Target, an HTH arsR-type domain-containing protein: MKEIKLYNQSTPQSFQIYEKKFKALADQKRLHILYELCQRGETCVCDLTGFLELPQSKLSYHLKLLLDANLIKKETKGTWSYYDINKKEVDALLSEQLCCIFRPMS

Starting antibody Fv, with heavy (HC) and light (LC) chains each numbered sequentially: VH: QVQLVQSGAEVKKPGASVKVSCKAFGYTFTIPKIHWVRQAPGQGLEWVGWINILFGTTNYAQKFQGRVTMTRDTSISTAYMELSRLRSDDTAVYYCARELLVKGSSTALDYWGQGTMVTVSS VL: DIQMTQSPSSVSASVGDRVTIACRASQSVRNHLNWYQQRPGKAPQLLIYAASTLHSGVPSRFSGSGSGTDFTLTINSLQPEDFATYYCQQSEGGRLTFGGGTKLEIK

All structures and outcomes here come from computational prediction, and none has been measured in an assay.

## Candidate 1: HC 107

Replacing T with M at HC position 107 is predicted to be advantageous. In CDR-H3, HC T107 hydrogen-bonds to target R40, whereas the methionine rests against target F51. A flexible nonpolar side chain suits an aromatic ring, and that contact seems to be worth more than the bond it displaces. This candidate becomes the incumbent.

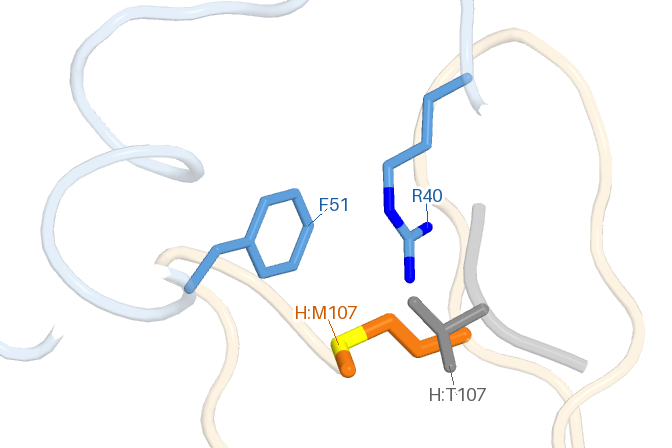
T (gray) to M (orange) at HC position 107, with target R40 and F51 in blue. Here and below, any dashes link polar atoms that lie close in one sampled model; the description keeps to bonds found in a majority of the models.

## Candidate 2: LC 93

G to I at LC position 93 scores far below the incumbent. The backbone of this CDR-L3 glycine hydrogen-bonds to target D47, and with isoleucine the complex cannot be placed reliably. A branched side chain may not fit where the loop approaches so closely. Glycine stays.

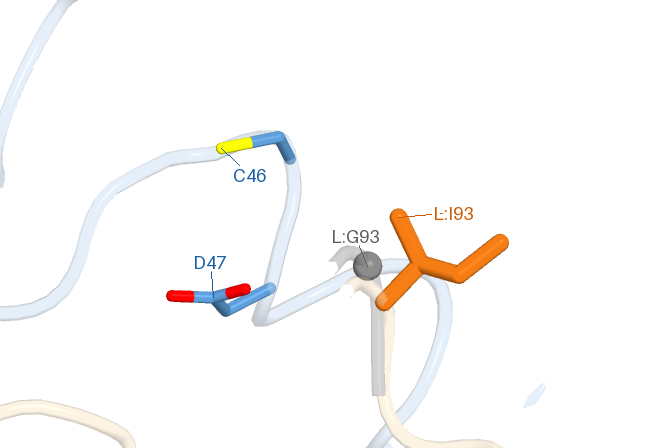
G to I at LC position 93, with target C46 and D47.

## Candidate 3: HC 101 and LC 93

With L to G at HC position 101 and G to S at LC position 93, computed binding goes down sharply. HC L101 only grazes target Q39 in the incumbent, while LC G93 bonds to target D47. The candidate yields no dependable structure, and the loss cannot be assigned to either replacement alone. Neither is kept.

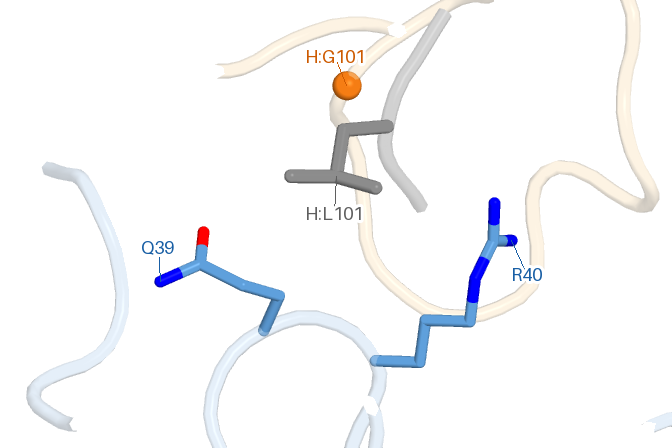
L to G at HC position 101, laid onto the earlier design's pose, with target Q39 and R40.

## Candidate 4: HC 105

S to G at HC position 105 outperforms the incumbent in silico. The CDR-H3 serine lies against target R40, while glycine only brushes target R40, D47 and F51. Elsewhere, LC H32 gains a hydrogen bond to target D47. Removing the side chain may let the loops settle more comfortably on this patch. The replacement is carried forward.

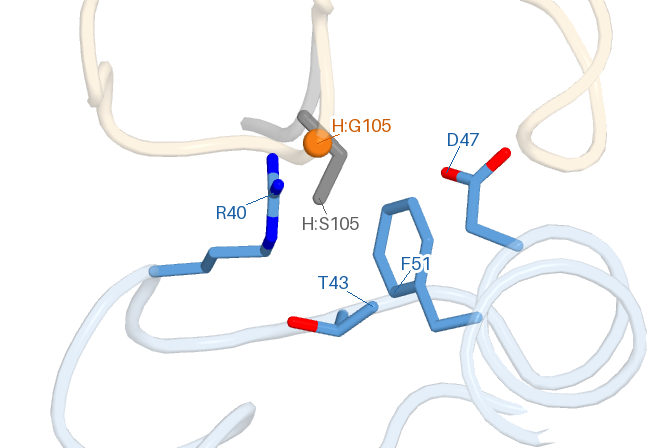
S to G at HC position 105, with target R40, T43, D47 and F51.

## Candidate 5: LC 32

H to L at LC position 32 is predicted to be tolerated, scoring about level with the incumbent. Leucine cannot make the CDR-L1 histidine's hydrogen bond to target D47 and scarcely reaches that residue. Meanwhile, HC L101 gains contact with target Q39, and HC K103 trades packing against target R40 for a hydrogen bond to the backbone of target C38. These shifts may offset the lost bond, or it may matter little. Histidine is retained.

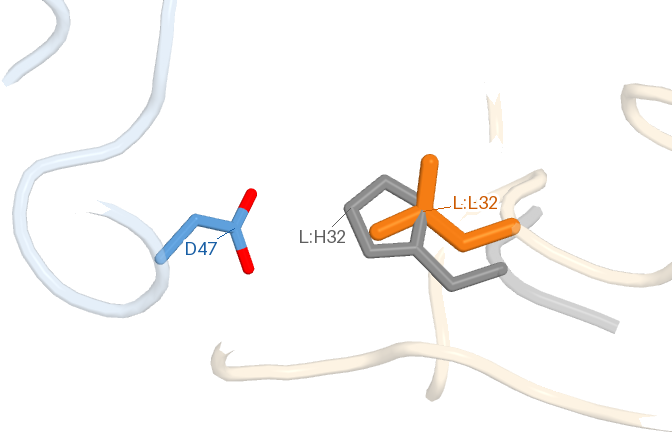
H to L at LC position 32, with target D47.

## Candidate 6: HC 105

G to Q at HC position 105 gives a much poorer predicted binder. The glycine sits lightly against target R40, D47 and F51, and no trustworthy binding mode emerges with glutamine. Since glycine also outscores serine, the likely reading is that this spot has little room for a side chain. The incumbent stands.

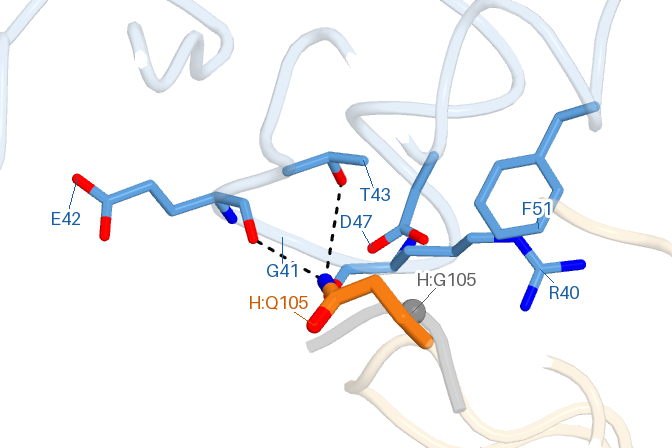
G to Q at HC position 105, with target residues including R40, D47 and F51.

## Candidate 7: HC 103

K to P at HC position 103 is predicted to be severely damaging. The CDR-H3 lysine leans on target R40, while the proline candidate is modelled too uncertainly to assign contacts. Proline restricts the backbone and removes an amide hydrogen, which could distort the loop beside HC G104. Lysine remains.

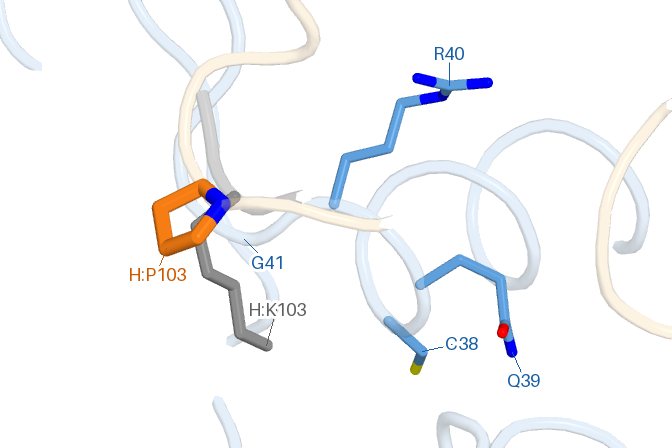
K to P at HC position 103, with target C38, Q39, R40 and G41.

## Candidate 8: HC 106

S to N at HC position 106 scores far above the incumbent. Serine and asparagine alike make only marginal contact with target R40, so the contacts do not explain the gain. One possibility is that asparagine favors a useful CDR-H3 conformation. This is the new incumbent.

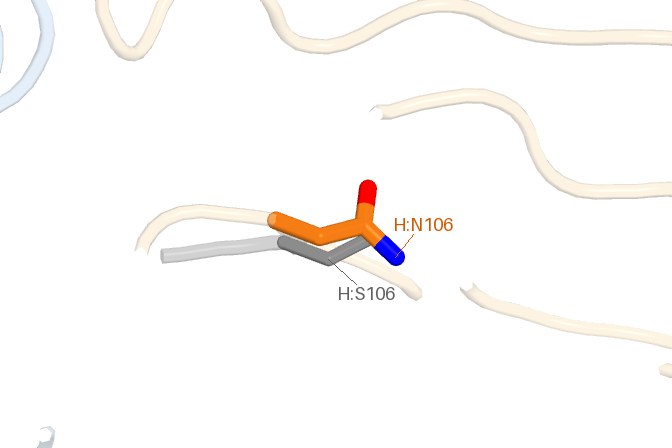
S to N at HC position 106, with no target residue close enough to be drawn.

## Candidate 9: HC 52 and HC 57

With N to D at HC position 52 and T to V at HC position 57, computed binding goes up. In CDR-H2, HC N52 hydrogen-bonds to target H32 and E36. Aspartate keeps the bond to the histidine but puts a negative charge near the glutamate. HC V57 preserves threonine's packing against target H32 and also reaches target E53, as HC N59 now does.

The added packing may outweigh the repulsion, but neither replacement is tested alone. Both pass into the incumbent.

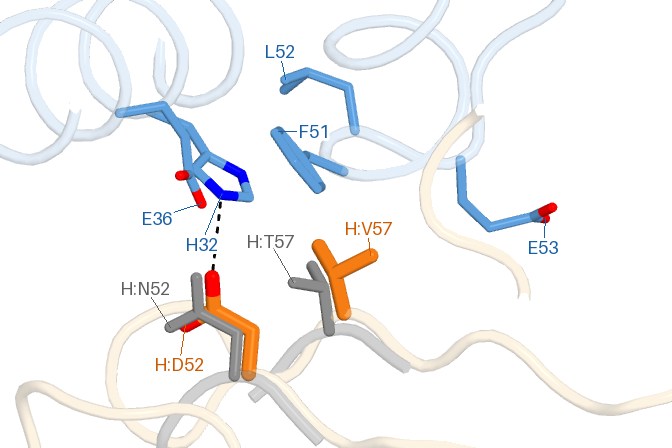
N to D at HC position 52 and T to V at HC position 57, with target residues including H32, E36 and E53.

## Candidate 10: HC 55 and HC 104

The candidate with F to D at HC position 55 and G to V at HC position 104 underperforms heavily in silico. In the incumbent, HC F55 nestles against target H32 and Y35, and the HC G104 backbone hydrogen-bonds to target R40. The new complex has no reliable arrangement. Losing aromatic packing, crowding CDR-H3, or both could be responsible. The pair is dropped.

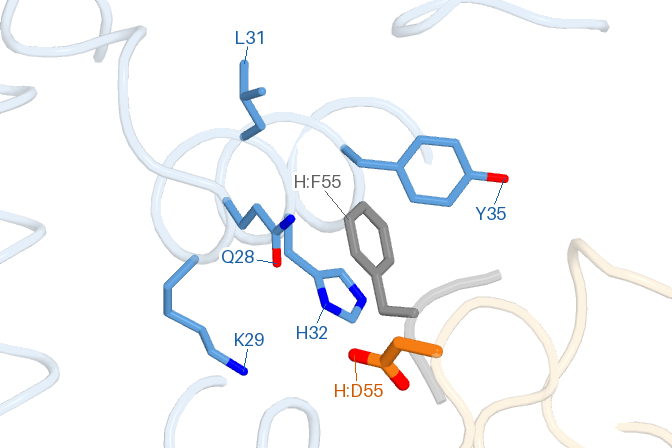
F to D at HC position 55, with target residues including H32 and Y35.

## Candidate 11: HC 104

G to A at HC position 104 makes a poorer predicted binder. Alanine retains glycine's backbone hydrogen bonding to target R40, but LC H32 loses its bond to target D47. Candidate 5 gives up that bond at no net cost, so the cause here may lie instead in strain from the added methyl group. The incumbent keeps glycine.

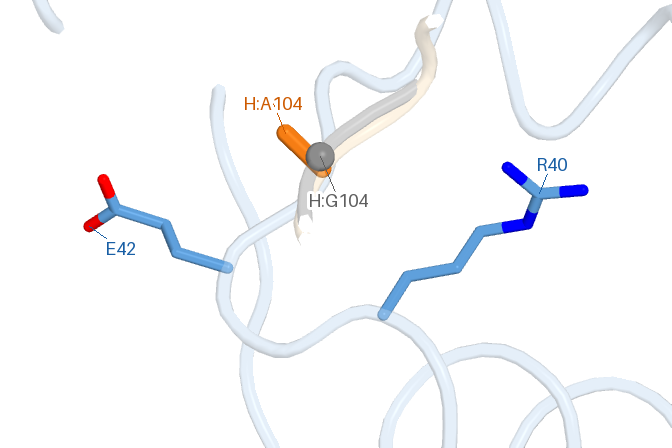
G to A at HC position 104, with target R40 and E42.

## Candidate 12: HC 101

L to I at HC position 101 leaves computed binding essentially unchanged. In this incumbent the CDR-H3 leucine touches target M105, whereas isoleucine has no persistent target contact. That packing therefore appears to contribute little. Leucine stays.

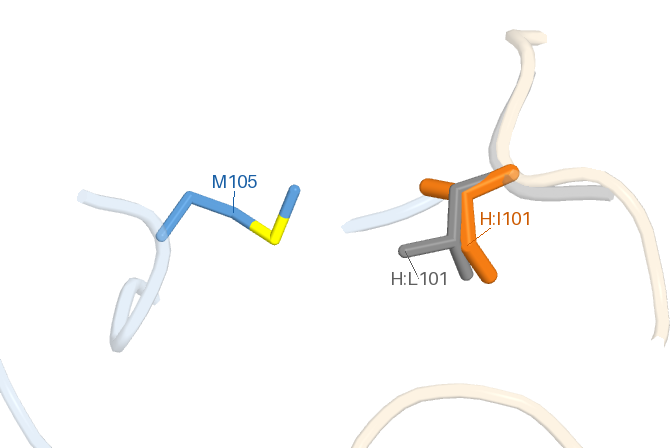
L to I at HC position 101, with target M105.

## Candidate 13: HC 33

K to E at HC position 33 sends computed binding steeply down. The CDR-H1 lysine forms a salt bridge with target E36, despite lying near the positive target R40. With glutamate, no convincing complex is predicted. Reversing the charge probably turns attraction to target E36 into repulsion, outweighing any benefit near the arginine. The replacement is rejected.

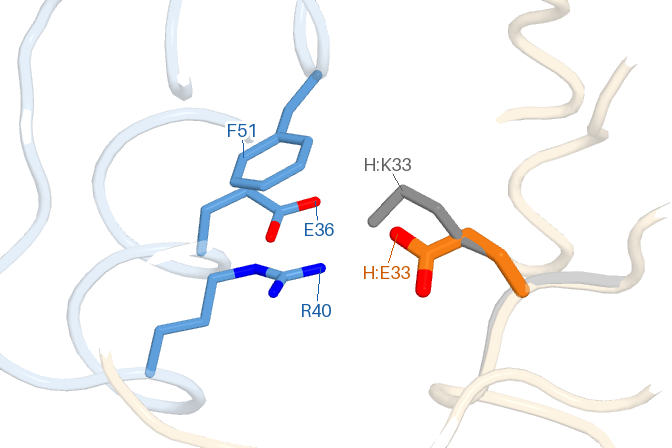
K to E at HC position 33, laid onto the earlier design's pose, with target E36, R40 and F51.

## Candidate 14: HC 59

N to D at HC position 59 scores below the incumbent. The CDR-H2 asparagine hydrogen-bonds to the backbone of target G50 and sits against target E53. Aspartate keeps the packing but loses the bond and brings its negative charge close to that glutamate. The missing amide donor and the repulsion plausibly both contribute. Asparagine is retained.

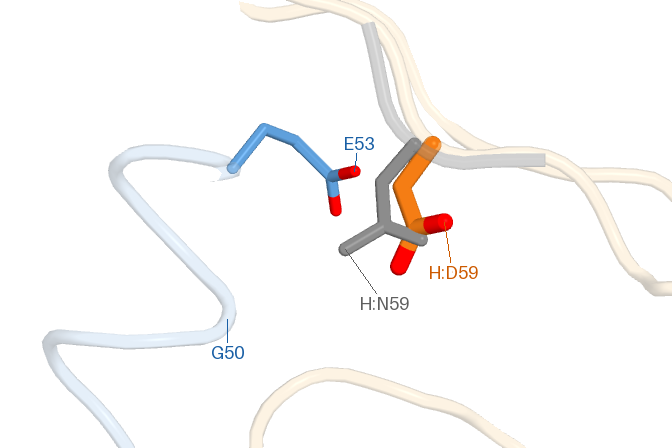
N to D at HC position 59, with target G50 and E53.

## Candidate 15: HC 99

E to Y at HC position 99 is predicted to be damaging. The CDR-H3 glutamate's salt bridge with target R40 gives way to a hydrogen bond and packing with the same arginine. HC K33 gains contact with target F51 and HC L101 with target Q39, while LC H32 loses its bond to target D47. The extra packing apparently cannot make up for the charge pairing. The incumbent is unchanged.

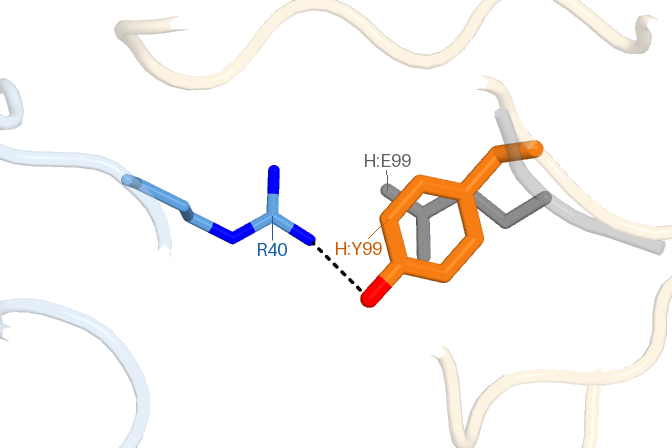
E to Y at HC position 99, with target R40.

## Candidate 16: HC 105

G to S at HC position 105, a return to the starting residue, underperforms in silico by a wide margin. Of glycine's light contacts with target R40, D47 and F51, serine keeps only the first. HC N106 gains a hydrogen bond to target D47, but HC G104 loses part of its backbone bonding to target R40. Even a small side chain seems to displace this loop, and glycine is kept.

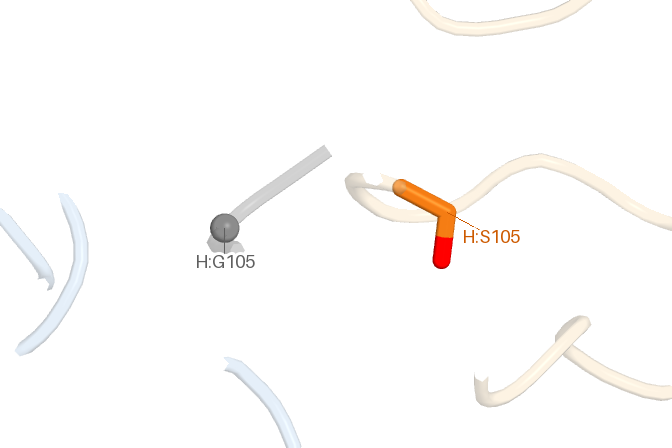
G to S at HC position 105, with the old binder laid onto the new pose and no target residue close enough to be drawn.

## The resulting design

Candidate 9 is the best overall, scoring far above the start with a confidently predicted interface. Its HC carries N to D at position 52, T to V at position 57, S to G at position 105, S to N at position 106 and T to M at position 107. Its LC is unchanged.

Final sequence: VH: QVQLVQSGAEVKKPGASVKVSCKAFGYTFTIPKIHWVRQAPGQGLEWVGWIDILFGVTNYAQKFQGRVTMTRDTSISTAYMELSRLRSDDTAVYYCARELLVKGGNMALDYWGQGTMVTVSS VL: DIQMTQSPSSVSASVGDRVTIACRASQSVRNHLNWYQQRPGKAPQLLIYAASTLHSGVPSRFSGSGSGTDFTLTINSLQPEDFATYYCQQSEGGRLTFGGGTKLEIK

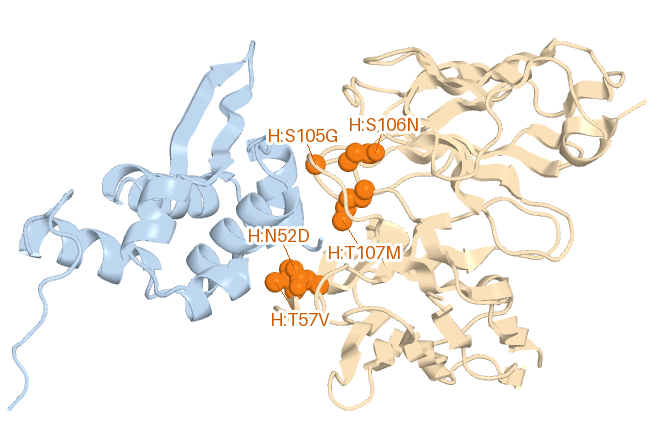
The whole final complex, with the target in pale blue, the binder in pale orange and side chains that differ from the start as orange spheres.

## What this target wants

The predictions favor complementary charges at target E36 and R40, supplied by HC K33 and HC E99. In CDR-H3 they favor glycine at HC 104, whose backbone holds target R40, and glycine at HC 105. They also prefer nonpolar methionine at HC 107 against target F51, and asparagine over serine at HC 106, for reasons the contacts leave open.

In CDR-H2, a neutral amide at HC 59 suits target G50 and E53, while HC D52 and V57 are supported only as a pair. HC W50, L54 and F55 provide hydrophobic packing across target F51, Y35 and H32, though none is tested alone. Target D47 is held by the backbone of LC G93, best left as glycine, and by a salt bridge from the untested LC R30.

HC 101 tolerates isoleucine and LC 32 tolerates leucine, without predicted gain. The predictions disfavor added side chains at HC 104 or 105, bulk at LC 93, proline at HC 103, negative charge at HC 33 or 59, and trading the HC 99 salt bridge for aromatic packing.